A phenylalanine on the side of a helix, its aromatic ring set among leucine, isoleucine and alanine, marks the site considered here. Arginine and lysine lie just along the same helix, so a binder meets both a nonpolar surface and a positively charged one. The target is a bacterial four helix bundle protein, and the binder is a nanobody of 122 residues, numbered sequentially along its chain instead of by an antibody scheme. All structures and binding outcomes are computed predictions, with no experimental measurements behind them.

Target sequence: MNSQKIRNFKNLRIWQESIELVEEIYRITKKFPKEELYGIVNQIRRSAVSLPSNIAEGFVRYHNKEFRQFLFIALASSAEVETQLIVSSKLKYITKQKLDELSENIDKLNRMIMTLIKRL

Starting nanobody: QVQLVESGGGLVQAGASLRLSCAASGSLSGIIILLLGWYRQAPGKQRELVAAIDSETGSTNYADSVKGRFTISRDRAKNMVYLQMNSLKPEDTAVYYCNFILRRGTRFSNSWGQGTQVTVSS

Predicted complex (target, then binder):
């Protein structure tokens, strides 16, 4: 594989999975009450977008120590998303089944990120 | 539950210095601190990272706007984190928040302080 000549965060599975999470967050929050547009909808969408953004920013840095720090920040963003999903479920904006599905996806993503952190 | 309390904010003139402190308290049993940091949020703006320190390695990272002026440090024994802010500018005016990224087992979390106001007058 010739990927070492082109550094491209778009080939990272953790980035790809985080983009899929962003897409799902936007899809489900379209159904939230309109009064939440500048409340939880704005907050959860911002937190979700931070996840792939920090992965990409860290990846383009040449030093593993910088990449590691951005990956920790990405993990914190995923925790914010999960918390906001839990709140959304308690407010009945999403089902418990949807919460469980997304929480499992976040857990898998976090494990992949931690595996990468350990190599850095 | 880890609780963070910031202190050291205030009103100062441009060019002055301030030192922010963040005390961590509460139960740390089973908790690994991964990253310690300071964020800030100016009125009408998004919260931004100012400085961070890797708990294991001690490596630091700074926002470009504060490099050379701000220094993050910690005291492991006291569970304290500090932000020394020199050559303050009106653009540094914001609420400053302490943040710890934590791990318990396989789960991650943020702990946030309630913030301390820093106001820099021209």
């Amino acid at each position: 594989m010739n990927s070492q000549k082109i550094r491209n965060f778009k080939n990272l599975r953790i980035w790809q999975e985080s983009i899929e999470l962003v897409e799902e967050i936007y899809r489900i929050t379209k159904k939230f009450p309109k009064e939440e547009l500048y409340g939880i909808v704005n907050q959860i969408r911002r937190s979700a977008v931070s996840l792939p953004s920090n992965i990409a920013e860290g990846f383009v840095r040449y030093h593993n120590k910088e990449f590691r720090q951005f990956l920790f920040i990405a993990l914190a963003s995923s925790a914010e998303v999960e918390t906001q999903l839990i709140v959304s479920s308690k407010l009945k904006y999403i089902t418990k089944q949807k919460l469980d599905e997304l929480s499992e996806n976040i857990d898998k993503l976090n494990r992949m990120i931690m595996t990468l952190i350990k190599r850095l | 539950q880890v609780q963070l309390v910031e202190s050291g904010g205030g009103l100062v003139q441009a060019g002055a210095s301030l030192r922010l402190s963040c005390a961590a308290s509460g139960s740390l049993s089973g908790i690994i601190i991964l990253l310690l940091g300071w964020y800030r949020q100016a009125p009408g703006k998004q919260r931004e990272l100012v400085a961070a320190i890797d708990s294991e390695t001690g490596s630091t990272n700074y926002a470009d706007s504060v490099k050379g002026r701000f220094t993050i440090s910690r005291d492991r024994a006291k569970n304290m984190v500090y932000l020394q802010m020199n050559s303050l500018k009106p653009e540094d005016t914001a609420v400053y928040y302490c943040n710890f990224i934590l791990r318990r087992g396989t789960r991650f979390s943020n702990s946030w302080g309630q913030g301390t106001q820093v106001t820099v007058s021209s």

In the starting complex, the nanobody's CDR1 loop rests Leu34 and Leu35 on that phenylalanine, the target's Phe72. From CDR2, Asp54 and Glu56 form salt bridges with target Arg68, while Ser59 lies against target Lys65. CDR3 contributes the nonpolar Ile101 and Phe108, a salt bridge from Arg107 to target Glu82, and a hydrogen bond from Asn110 to target Glu80. Each new design makes a mutation in the nanobody and is compared with the working design, the best found so far, which at first is this starting sequence.

According to the prediction, D54L makes the nanobody much worse at holding the target. Asp54 in CDR2 pairs its negative carboxylate with the positive guanidinium group of target Arg68. Leucine has a similar branched outline but can offer neither charge nor hydrogen bonds. The mutant cannot be placed reliably on the target, plausibly because that pairing is gone, and the mutation is set aside.

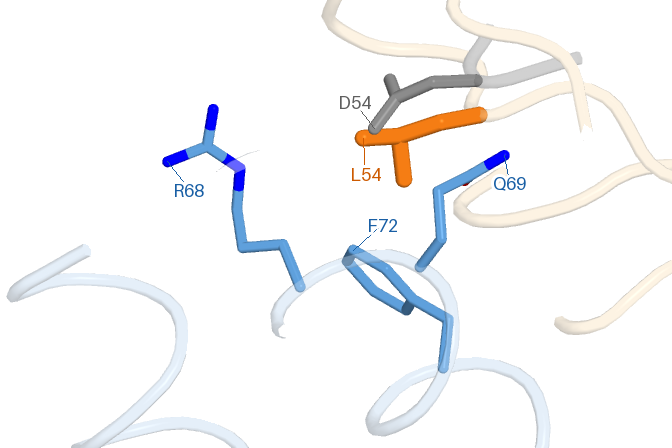
D54L near target Arg68, Gln69 and Phe72, with the old side chain in gray, the new one in orange and the target's residues in blue. The close-ups each come from a single predicted structure, whose polar contacts are dashed; only those that persist from model to model count as bonds in the text.

With D54W, the modelled interaction is severely undermined. Tryptophan can in principle lay its ring against an arginine in a cation-π interaction, but here no dependable binding geometry emerges. A large ring appears to be no substitute for the aspartate's salt bridge to target Arg68.

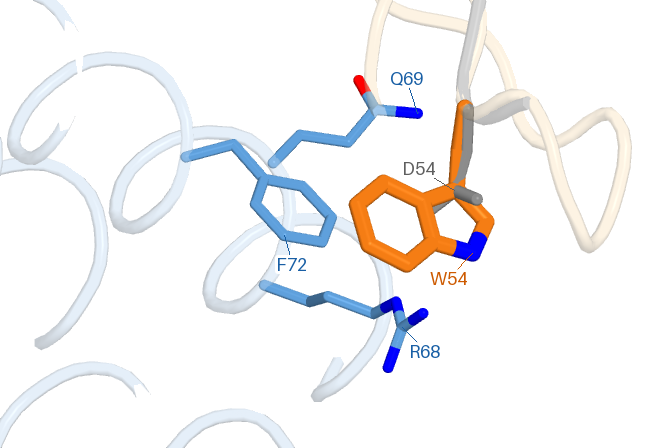
D54W laid onto the earlier design's pose, beside target Arg68, Gln69 and Phe72.

In terms of predicted binding, D54N is a long step backward from the working design. This is a particularly informative comparison, since asparagine keeps nearly the size and shape of aspartate and can still form hydrogen bonds, yet is neutral. The complex again becomes uncertain, which suggests that the negative charge itself matters opposite target Arg68.

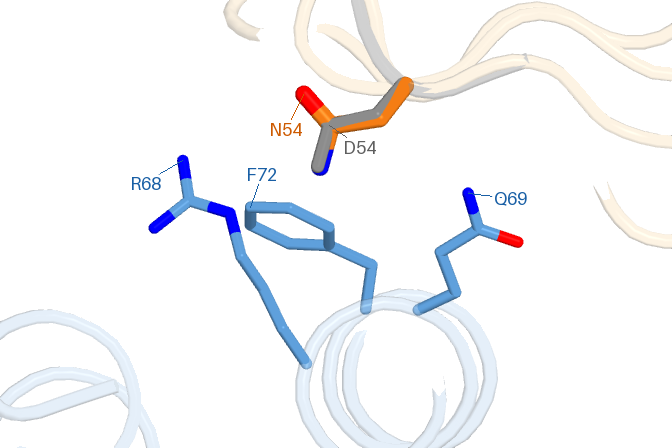
D54N superimposed on the earlier design's pose, with target Arg68, Gln69 and Phe72.

L35G in CDR1 is expected to lower affinity for the target sharply. Leu35 packs against target Gln69 and Phe72, and glycine has no side chain with which to fill that space. Glycine also makes the backbone more flexible. Either effect could explain why the mutant has no well-defined position on the target, and the leucine stays.

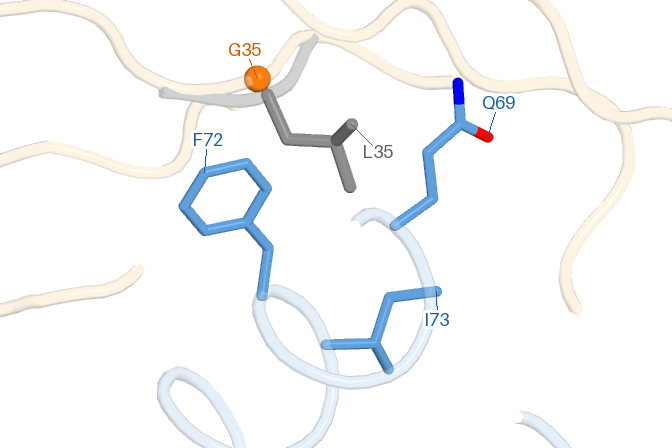
L35G laid onto the earlier design's pose, facing target Gln69, Phe72 and Ile73.

The affinity forecast for E56W is a steep decline from the working design. Glu56 shares target Arg68 with Asp54, so this CDR2 mutation replaces another acidic partner of the arginine with a bulky, neutral ring. No trustworthy complex results. Lost charge and added bulk are both possible causes, and this one substitution cannot separate them.

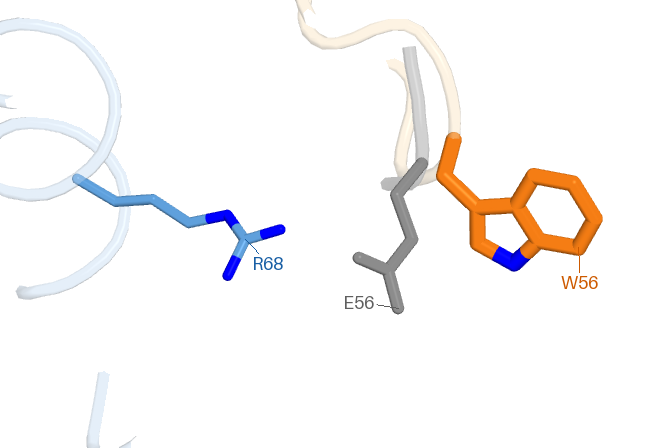
E56W placed on the earlier design's pose, next to target Arg68.

D54R is predicted to leave the nanobody far less able to hold the target. The mutation reverses the charge, putting a long, positive side chain where aspartate had paired with target Arg68. Repulsion would be unsurprising, although the mutant's placement is too uncertain to show it. Since the neutral replacements also fare badly, losing the acid may be explanation enough.

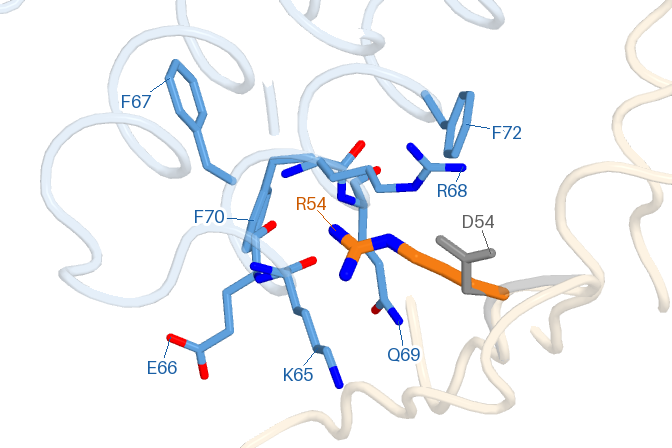
D54R laid onto the earlier design's pose, with target Lys65 through Phe70 and Phe72.

Owing to S109A, the computed interaction is reinforced. Ser109 in CDR3 only grazes target Ala79, and alanine, which lacks the serine hydroxyl, does the same. The new contacts appear elsewhere, in CDR2, where the nanobody's Asn61 packs against target Lys65 and hydrogen bonds to its backbone. A small shift in how the nanobody sits may be responsible, but the local contacts do not explain the gain. S109A becomes part of the working design.

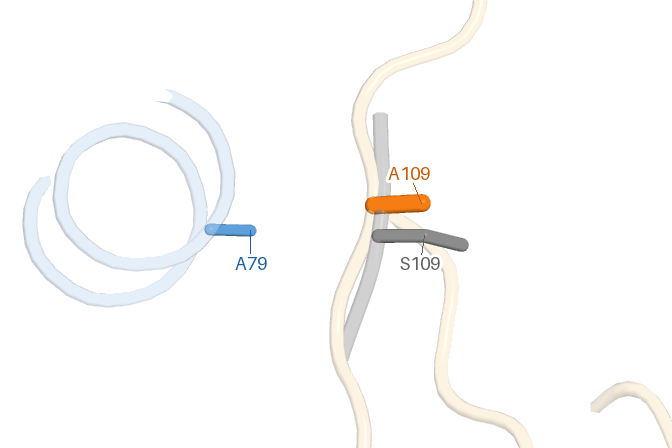
S109A beside target Ala79.

For predicted binding, D54V is a major setback relative to the new working design. Valine is compact, so it asks for little room, but it is nonpolar and cannot reproduce the salt bridge with target Arg68. The binding arrangement is left unresolved, suggesting that small size does not make up for missing charge.

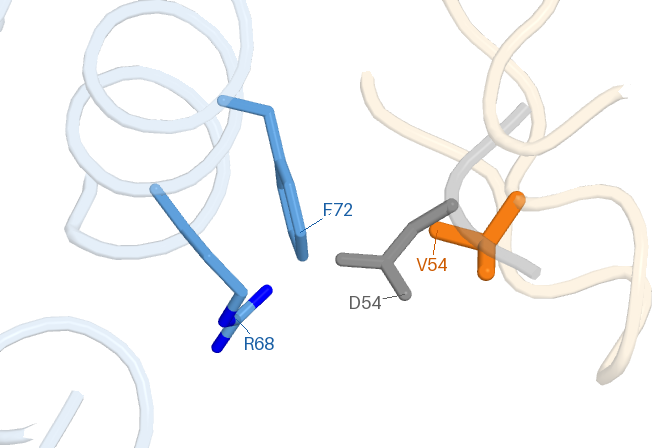
D54V near target Arg68 and Phe72.

F108E is expected to weaken binding greatly. The ring of Phe108 in CDR3 lies against the target's Leu75, Asn110 and Met114, a largely nonpolar patch. Glutamate gives up that broad packing surface and brings a charge that is costly to withdraw from water. This mismatch probably accounts for the lack of a credible complex, and phenylalanine is retained.

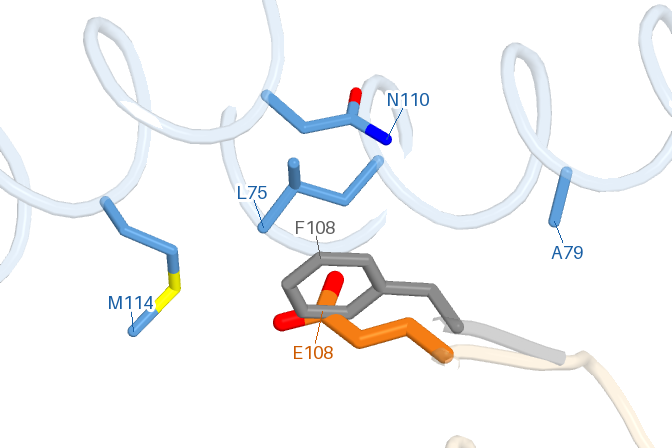
F108E laid onto the earlier design's pose, with the target's Leu75, Ala79, Asn110 and Met114.

For D54Y, the affinity prediction is a large drop from the working design. Tyrosine offers an aromatic ring and a hydroxyl group, either of which can interact with arginine. Neither seems to replace the ionic pairing of aspartate with target Arg68, and the nanobody's position is once more in doubt.

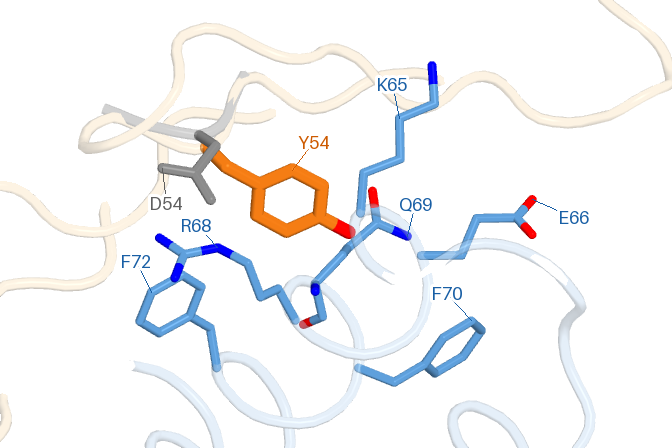
D54Y superimposed on the earlier design's pose, among target Lys65, Glu66, Arg68, Gln69, Phe70 and Phe72.

According to the calculation, F108W makes the nanobody much poorer at gripping the target. Tryptophan preserves aromatic character, but its fused rings are larger than the phenyl ring that packs on the target's Leu75, Asn110 and Met114. No reliable complex is obtained. Together with the glutamate result, this suggests that the patch selects for shape as well as nonpolar character.

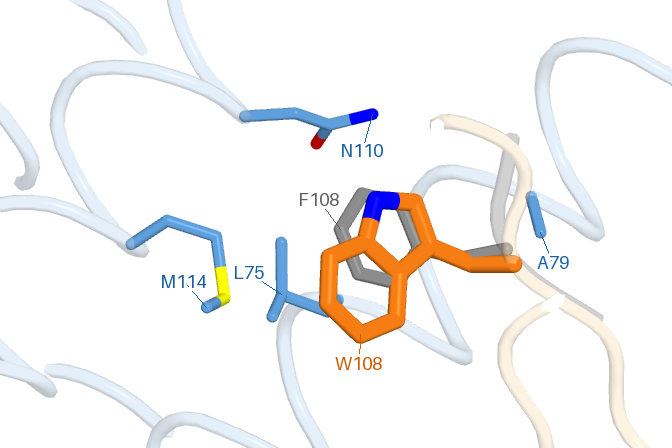
F108W beside the target's Leu75, Ala79, Asn110 and Met114.

When D54L is introduced again, now alongside S109A, the predicted interaction is badly undermined. As before, leucine removes the salt bridge to target Arg68 and leaves the binding geometry uncertain. Whatever the alanine in CDR3 contributes, it does not appear to compensate for that loss.

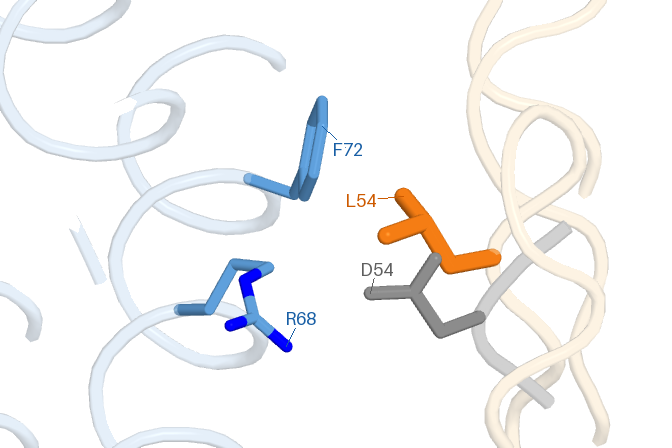
D54L with target Arg68 and Phe72.

In terms of modelled binding, N61D falls far behind the working design. The nanobody's Asn61 packs against target Lys65, Glu66 and Gln69, and hydrogen bonds to Gln69 and to the backbone of Lys65. An acid might seem attractive near a lysine, but aspartate lacks the amide group with which asparagine donates hydrogen bonds, and it would also sit near negative Glu66. Either could explain why no convincing complex forms. Asparagine is kept.

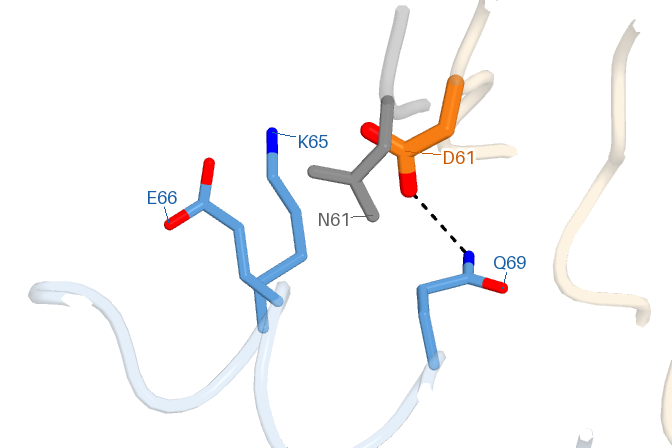
N61D near target Lys65, Glu66 and Gln69.

T106R in CDR3 is expected to leave affinity essentially intact. Thr106 has no consistent contact with the target, whereas the longer arginine reaches target Asp107 and forms a salt bridge. Elsewhere, the nanobody's Leu35 gains packing on target Ile73. However, the new arginine also comes close to target Arg111, and repulsion between like charges may cancel the benefits. The mutation is not carried forward.

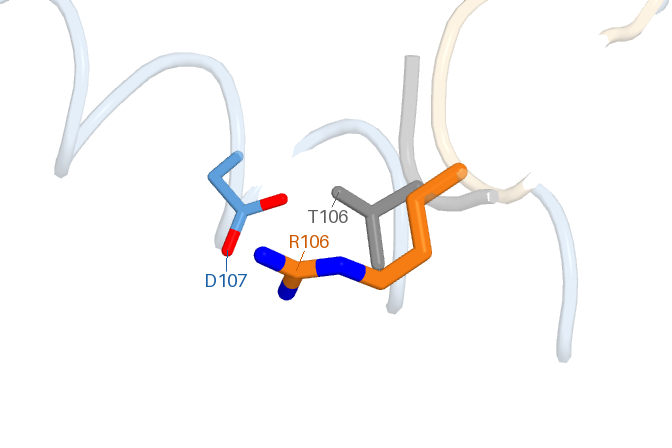
T106R and target Asp107.

The affinity forecast for T57D is an improvement over the working design. Thr57 in CDR2 merely brushes target Arg68, while aspartate forms a salt bridge with target Lys65. The surrounding contacts also rearrange. The nanobody's Leu35 trades target Phe72 for Ile73, framework Leu49 packs on target Phe70, and Ser59 hydrogen bonds to target Gln69, while the hydrogen bonds from the nanobody's Thr60 and Asn61 to Lys65 are lost. Extra negative charge facing this basic stretch is a likely source of the gain, though the repacking may contribute. T57D joins S109A in the working design.

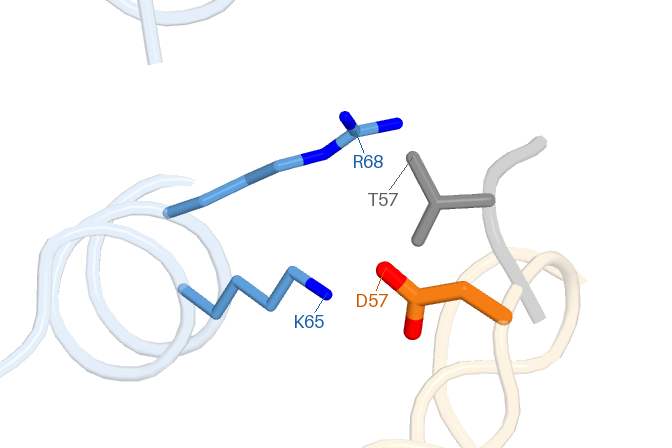
T57D with target Lys65 and Arg68.

By the prediction, L34V makes the nanobody better at holding the target. Leucine and valine both pack on target Phe72 from this CDR1 position, but with the shorter valine in place, the nanobody's Phe108 reaches Phe72 as well. One reasonable reading is that trimming the side chain lets the neighboring nonpolar groups fit together more closely. L34V is added to the working design.

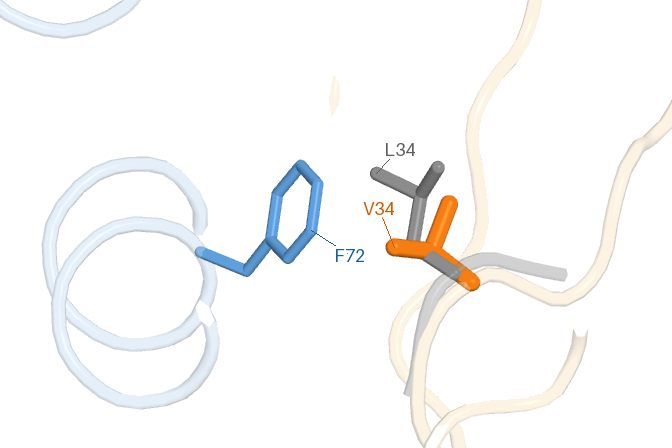
L34V against target Phe72.

As a result of L35S, the computed interaction is greatly weakened. Leu35 now packs on target Gln69 and Ile73, and a short, polar serine is poorly suited to covering either. The mutant has no dependable placement. Because serine fares badly without being as flexible as glycine, lost nonpolar bulk is the simplest explanation for both results, and leucine remains.

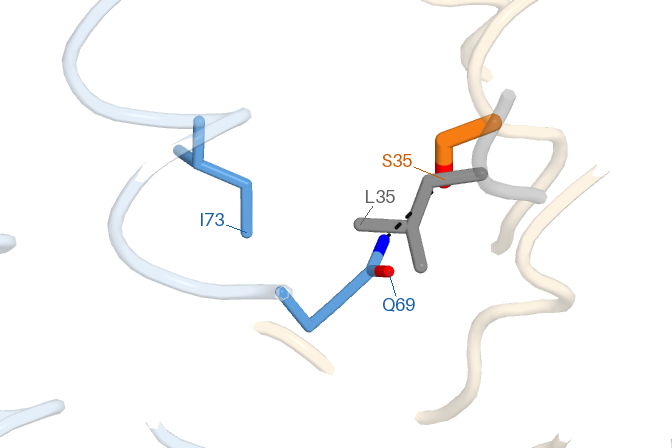
L35S facing target Gln69 and Ile73.

In terms of predicted binding, S29E is neither a gain nor a loss relative to the working design. Neither serine nor glutamate makes lasting contact with the target from this CDR1 position, so the added charge has no evident partner. A salt bridge that the nanobody's Asp57 makes with target Arg68 in the working design disappears, without an appreciable effect on the outcome. The mutation is not adopted.

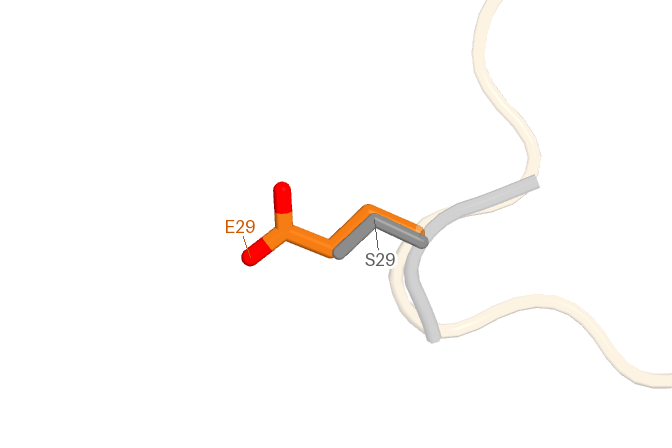
S29E, with no target residue close enough to be drawn.

The best design overall is therefore L34V+T57D+S109A. It is predicted to bind far better than the starting nanobody, and its interface is modelled with confidence.

Final nanobody: QVQLVESGGGLVQAGASLRLSCAASGSLSGIIIVLLGWYRQAPGKQRELVAAIDSEDGSTNYADSVKGRFTISRDRAKNMVYLQMNSLKPEDTAVYYCNFILRRGTRFANSWGQGTQVTVSS

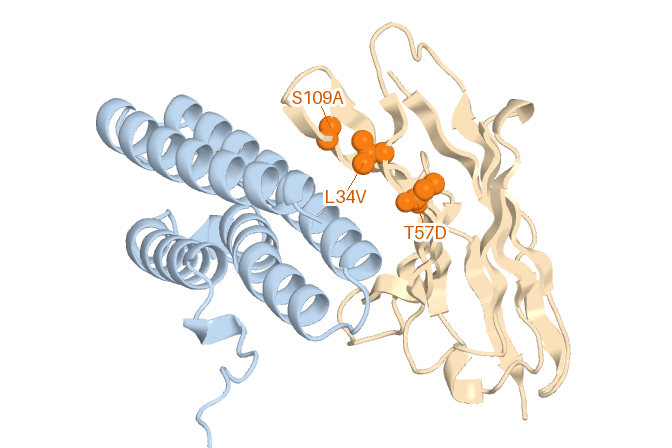
The whole final complex, with the target in pale blue, the nanobody in pale orange and the side chains that differ from the start as orange spheres.

For the basic part of this target, the predictions favor acids in CDR2. Asp54 pairs with target Arg68, and every replacement tried, even asparagine, is strongly disfavored. Asp57 bridges both Lys65 and Arg68 in the final complex. Glu56 is best left alone, although only tryptophan was tried there. Beside these acids, neutral polar side chains suit the surface: the nanobody's Ser59 hydrogen bonds to target Gln69, and its Asn61 hydrogen bonds to target Arg61 while packing on Glu66.

Around target Phe72, the predictions favor nonpolar side chains of well-matched size. Valine at nanobody position 34 covers the ring, Leu35 lies on target Gln69 and Ile73, and Phe108 spans target Phe72, Leu75 and Met114. Alanine is preferred to serine at position 109, for reasons that remain unclear. The nanobody's Ile101 on target Phe72, Ile73 and Ala76, its Leu49 on target Phe70, and its Asn110 bonded to target Glu80 complete the interface, though none was tested by mutation.

The changes to avoid are removing the charge at nanobody position 54, shrinking Leu35 to glycine or serine, making Phe108 acidic or larger, and turning Asn61 into aspartate. Added charge is predicted to help where it meets a complementary patch, as at position 57, but offers little where it has no partner, as at 29, or meets both an opposite and a like charge, as at 106.